How does a binder hold on to a surface where grease and charge lie side by side? That was the problem posed by this site on a bacterial GNAT family N-acetyltransferase. Its helices and loops set methionines and aromatic rings, which favor burial, among acidic and basic side chains, which give up water only at a cost. The binder was a nanobody of 122 residues. All structures here were computed, and every verdict on binding is a prediction drawn from those models, never a measurement.

The target sequence: MEAVLLDTTLHIRDHFECEQPSLTAYLKTQASQDVKKRLAACFVIVNDTNHIIGYYTLANHSLDRALVPDKYQKRIPPSYHVPVTLLGRLARDYSAKKTGLGEMLLMDALHRAYQISKNSIGSMAVVVDPIDEKAVLFYDKYGFITLPDSGKMFLPLQTIASLF

The starting nanobody: DVQLVESGGGLVQPGGSLRLSCAASGFTSSTLGLGWFRQAPGKEREFIGAIFRETGSIWYAYSEKGRFTISRDNSKNTLYLQMNSLRPEDTAVYYCAALRVDRARGGLYNYWGQGTLVTVSS

Predicted structure:
Amino acid sequence: MEAVLLDTTLHIRDHFECEQPSLTAYLKTQASQDVKKRLAACFVIVNDTNHIIGYYTLANHSLDRALVPDKYQKRIPPSYHVPVTLLGRLARDYSAKKTGLGEMLLMDALHRAYQISKNSIGSMAVVVDPIDEKAVLFYDKYGFITLPDSGKMFLPLQTIASLF
Amino acid sequence: DVQLVESGGGLVQPGGSLRLSCAASGFTSSTLGLGWFRQAPGKEREFIGAIFRETGSIWYAYSEKGRFTISRDNSKNTLYLQMNSLRPEDTAVYYCAALRVDRARGGLYNYWGQGTLVTVSS
């Protein structure tokens, strides 16, 4: 099962609903505009009838060097802005609850970020901006590190590369 | 420490099938899942797929297109890779891996088995 780029002429999003109303609304009303404006890429997993059951978004992002944990900060020249990949949103439909789709979406996103960083555009880490405590616990479970002062979470591409 | 021992590799003709096994032990609560990788001569290691322990969900790399099936036997702590319609390009050392969270090593880390060689040749 692999996530593919959102195609609004094929993929059915009308009945998508997840635990977070803002993530439900985003897919239904904003995702296609963000894609058209190149503000994000949206990747979806669909069922046998092309109904979207899960999605995530990726975008280029930058972190201040000072926000990176001290352990990793020393590897970065002082004058650099830190290029990262923002995993901006990740959600699954209620119908995919307890199927492990959240884990599959995360792995797909990490694998894709790795391939992009290896082959195309430099990126030092995947960063998430967790929406609530449940999201924090989810990303923490998979080794993401809470960044000081911002509440964002961070997984270095060096770590991600060792998985693949 | 997690221990992983692959078996079942060997010589097989194109179009043939082979089932690999991975005997796994030493799991902790930080072990998130088990997966299969392969490395062909002169190539980078390639992810095939994984099974997550908590949910039993299986994630496959896109390139496999349904020829490979991952399964497990929880009573024996054994991970399987069923490979069908084998091609010469599938010749590689196949590795079992355990995905773990290890804060001392920087968060997330794979523990690797020794590998088992699969040769597909006419």

Numbering runs sequentially along each chain, without an antibody scheme. At the outset, the nanobody's CDR2 loop lay along the target from G100 to H111, CDR1 met target K141 and Y142, and CDR3 reached target D140 and L163. Each step was built on the best design so far, which we will call the baseline.

The first step paired G33A in CDR1 with E54D in CDR2. G33 had no lasting contact with the target, while E54 formed a salt bridge to target K141 and sat near the negative charge of target E103. Against the baseline, predicted binding was about equivalent, and neither substitution was kept. A33 gained no partner. The shorter D54 kept the bridge and escaped the like charge, but binder S57 and Y62 lost their packing against target M104 and E2, respectively, which may have cancelled any benefit.

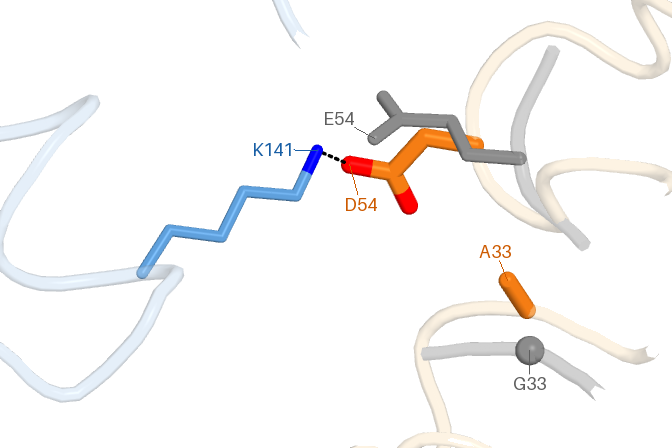
E54D and G33A are shown with target K141, with old side chains in gray, new ones in orange and the target's in blue. Dashes in these pictures mark polar contacts in a single prediction; the description keeps to bonds found in a majority of the models.

Next came Y109F, which removed a hydroxyl from a CDR3 residue with no regular target partner. The prediction classed this mutant as affinity-neutral, so the baseline stood. F109 did not engage the target either, suggesting that the hydroxyl mattered little in this setting.

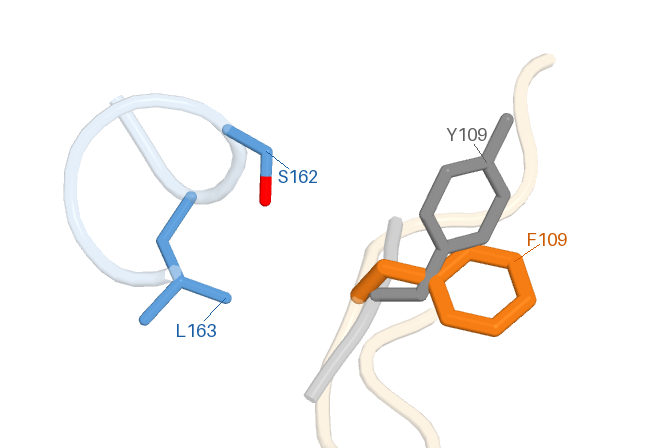
Y109F is shown with target S162 and L163.

Step three was F52R, in CDR2, where the phenyl ring rested against target E103 and M107. The computed outlook was strongly negative, and the substitution was dropped. No reliable bound arrangement emerged, leaving no contacts to read. An arginine might seem a good match for a glutamate, but placing its charge beside a methionine probably cost more than any pairing could repay.

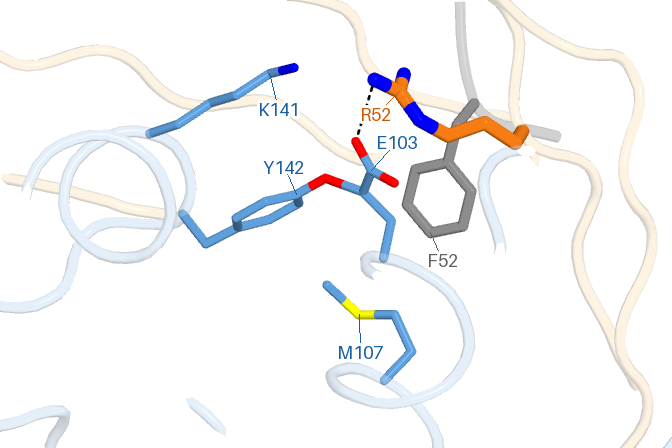
F52R is shown with target E103, M107, K141 and Y142.

In step four the substitution was N110W, at a CDR3 asparagine that hydrogen-bonded to the backbone of target S162. The predicted outcome was an improvement, and this became the baseline. W110 bonded to the backbone of target L163 and also packed against that residue. An indole offers both a hydrogen-bond donor and a broad nonpolar face, which plausibly outweighed the packing lost elsewhere: binder F37 from target L163 and F164, and binder W59 from target M104.

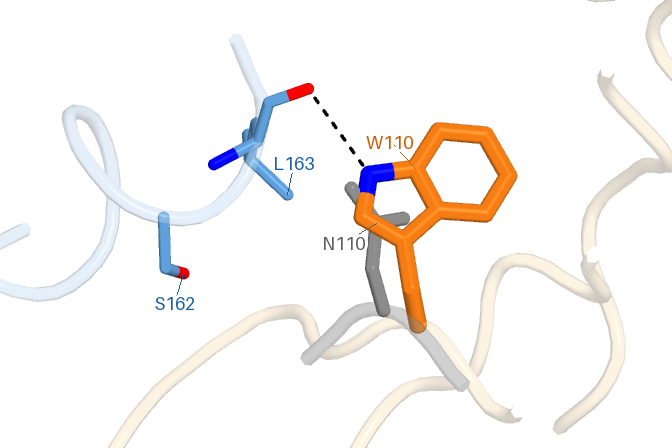
N110W is shown with target S162 and L163.

Step five returned to Y109F, with the tyrosine now beside W110 and just grazing target L163. Introducing it lowered predicted binding, so tyrosine stayed. F109 grazed the same leucine, and the contacts did not explain the decline. Notice that one substitution could fare differently once its neighbor had changed.

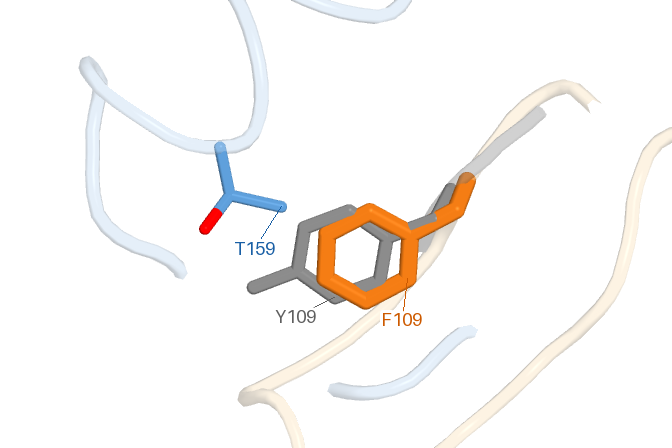
Y109F is shown with target T159.

Step six combined L32D and T55S. In CDR1, L32 leaned on target K141 and Y142; in CDR2, T55 lay against target G100 and hydrogen-bonded to E103. In silico, affinity fell far below the baseline, and the pair was discarded. D32 held no stable contact and S55 only brushed its former partners, although binder T31 now met target K141. Both substitutions removed nonpolar surface, so either could have been responsible. A nearby lysine did not guarantee the aspartate a salt bridge.

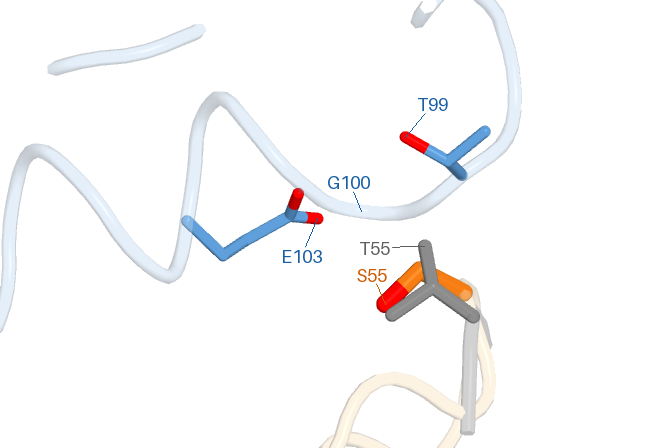
T55S is shown with target T99, G100 and E103.

Step seven was F52I. In this baseline, the ring touched target Y142 as well as E103 and M107. Modelled binding was much weaker, and the baseline held. I52 scarcely reached E103 and Y142 and lost M107. Binder S57 gained a hydrogen bond to the target G100 backbone, but binder T55 and Y62 lost theirs to target E103 and D108. Hydrophobicity alone apparently could not replace the reach of a flat ring.

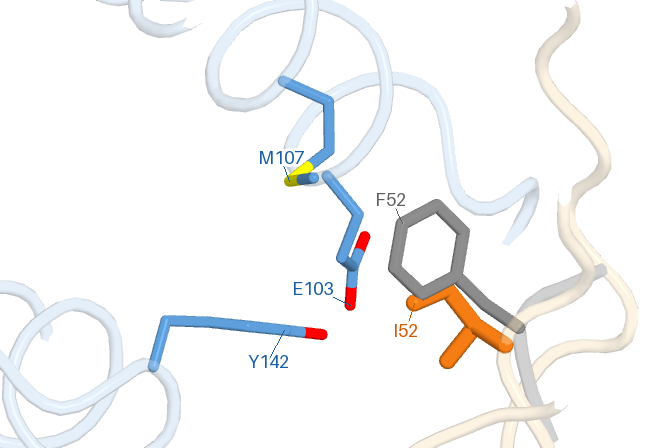
F52I is shown with target E103, M107 and Y142.

Step eight, F52N, put a small amide in place of that same ring against target E103, M107 and Y142. This mutant was predicted to be severely affinity-reducing and was set aside. The nanobody could not be placed with confidence. Asparagine was probably too short and too polar to cover the methionine and tyrosine.

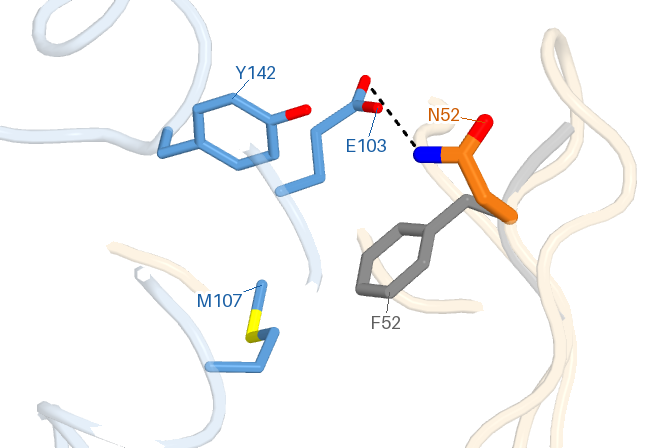
F52N is shown with target E103, M107 and Y142.

Step nine joined W59S with R103H. In CDR2, W59 spanned target M107, D108, H111 and F164; in CDR3, R103 held target D140 by a salt bridge and a hydrogen bond to its backbone. The binding outlook, as computed, was very poor, and neither was retained. The model gave no trustworthy complex. Losing a broad ring or a long, dependably charged arm could each account for that, and this step could not separate them.

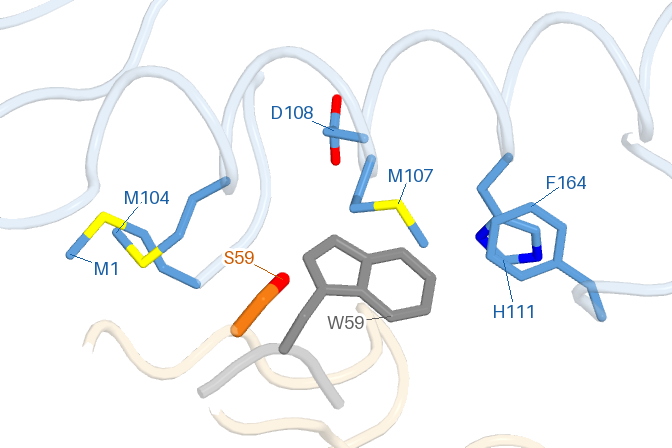
W59S is shown with target M104, M107, D108, H111 and F164.

In step ten, F52I was made together with G106I. F52 had its usual target partners, E103, M107 and Y142, while G106 in CDR3 skimmed a target patch including I145, P156 and T159. The predicted outcome was a steep decline, leaving the baseline unchanged. I106 packed against target K71, I145 and P156, with a backbone hydrogen bond to T159. I52, however, kept only E103, and binder T55 again lost its bond to that glutamate. Since F52I alone had fared badly, it was the likelier cause; the new CDR3 packing did not rescue it.

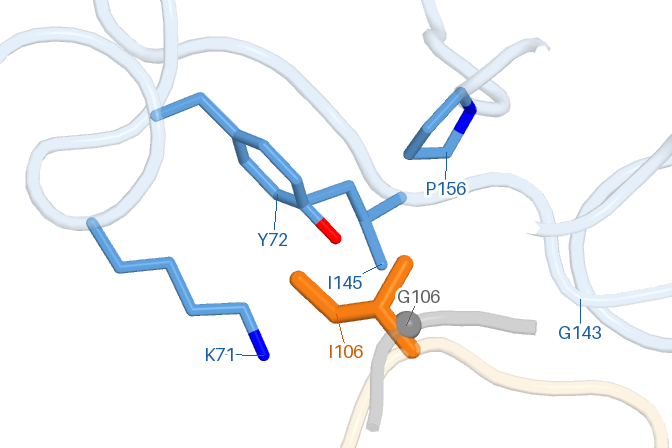
G106I is shown with target K71, Y72, G143, I145 and P156.

Step eleven placed two tyrosines in CDR2, F52Y and S57Y. F52 sat against target E103, M107 and Y142, and S57 against target G100 and M104. Introducing the pair sharply lowered predicted binding, and it was rejected. Y57 kept the serine's partners, but Y52 retained only M107. Binder T55 lost its hydrogen bond, W59 left target H111 and F164, and binder E54 came near the like charge of target E103. Added bulk may have displaced the loop, though neither tyrosine was tried alone.

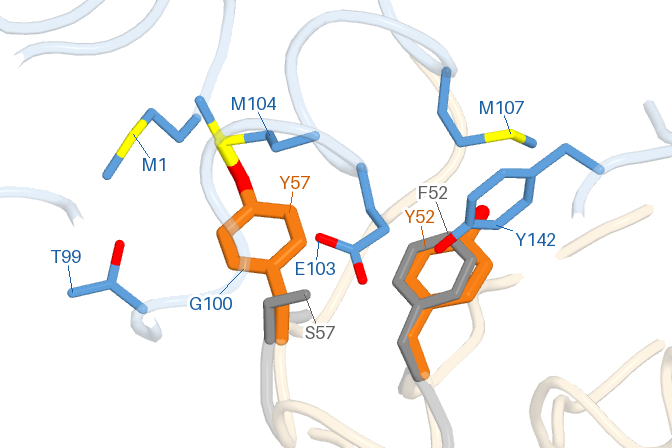
S57Y and F52Y are shown with target G100, E103, M104, M107 and Y142.

Step twelve was L32Y, at the leucine lying against target K141 and Y142. In silico, affinity dropped far below the baseline, so leucine remained. There was no dependable bound structure to inspect. Perhaps the longer, rigid ring could not fit where leucine had.

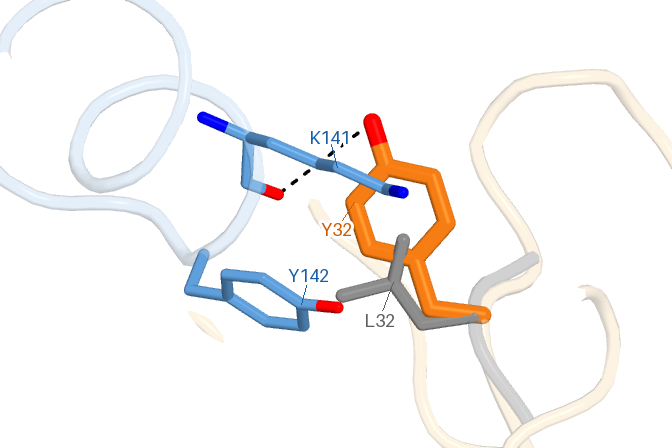
L32Y is shown with target K141 and Y142.

Step thirteen brought back G33A, now with I58T in CDR2. G33 still lacked a target partner, and I58 only brushed target M104. Against the baseline, predicted binding was stronger, and both were carried forward. Neither position changed its contacts. Elsewhere, binder W59 regained target M104, but Y62 lost target D108 and H111, and binder E54 approached target E103. A subtle resettling of the loops was possible, but the contacts gave no clear explanation, and neither substitution could claim the credit alone.

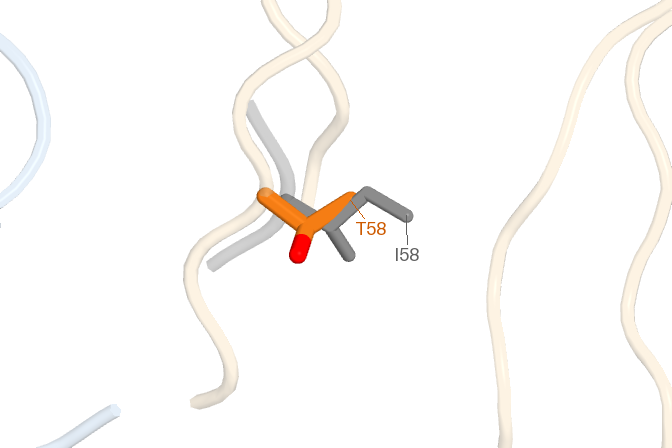
I58T is shown, with no target residue near enough to draw.

Step fourteen altered adjacent CDR3 residues with R100I and V101N. R100 made no persistent target contact, and V101 lightly touched target K141 and G143. The prediction classed the mutant as affinity-enhancing, and it became the baseline. I100 remained unengaged, while N101 hydrogen-bonded to the backbones of target D140 and K141. Binder R103 added a bond to the target F144 backbone, although binder G106 lost its bond to target T159. An amide suits exposed backbone, which offered a plausible reason, but I100 may also have contributed.

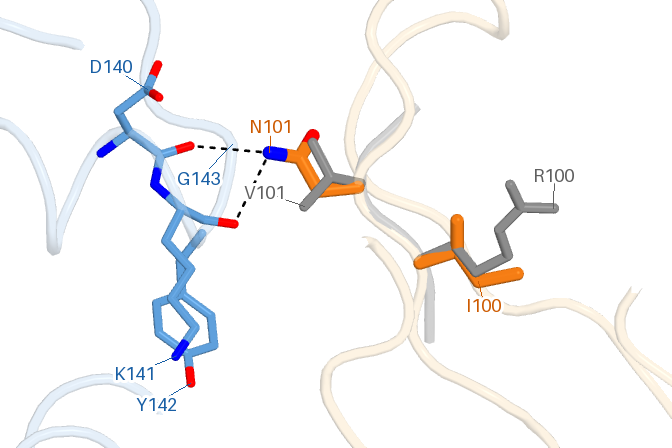
V101N and R100I are shown with target D140, K141, Y142 and G143.

In step fifteen the substitution was F52L, with the ring still covering target E103, M107 and Y142. The predicted outcome was a large decline, and phenylalanine stayed. L52 held only E103, while binder F47 lost target M107 and binder W59 lost target M104 and D108. As with isoleucine, a smaller branched side chain seemed to unsettle the neighbors too.

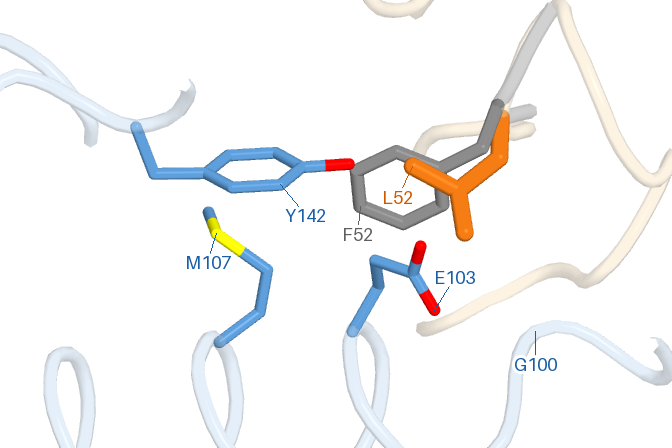
F52L is shown with target G100, E103, M107 and Y142.

The best design was therefore the one from step fourteen, carrying G33A, I58T, R100I, V101N and N110W. It was predicted to bind far better than the starting nanobody, with a confidently modelled interface.

Its sequence: DVQLVESGGGLVQPGGSLRLSCAASGFTSSTLALGWFRQAPGKEREFIGAIFRETGSTWYAYSEKGRFTISRDNSKNTLYLQMNSLRPEDTAVYYCAALINDRARGGLYWYWGQGTLVTVSS

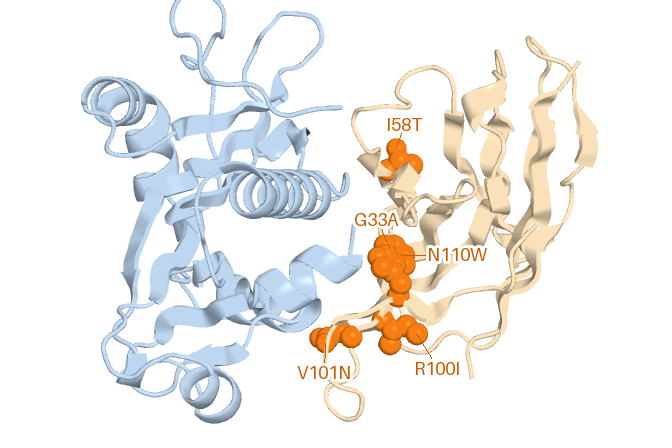
The whole final complex is shown with the target in pale blue, the binder in pale orange and the side chains that differ from the start as orange spheres.

So what did this target want from a binder? The predictions favored an aromatic core around target M107, made of binder F47, F52 and W59, with a compact hydrophobe, L32, against target K141 and Y142. In CDR3 they favored nonpolar cover for target L163, from L108 and W110, and hydrogen-bonding side chains, N101 and R103, along the target backbone between D140 and F144, with the arginine also pairing with the charge of D140. Small binder residues at 55 and 57 sat against target G100, though their requirements, like those at 59, 101 and 103, were probed only in pairs.

The predictions argued against removing the hydroxyl of binder Y109 once W110 was present, against a bulky ring and possibly an acid at 32, and above all against giving up phenylalanine at 52, where charged, polar and aliphatic replacements each fared far worse.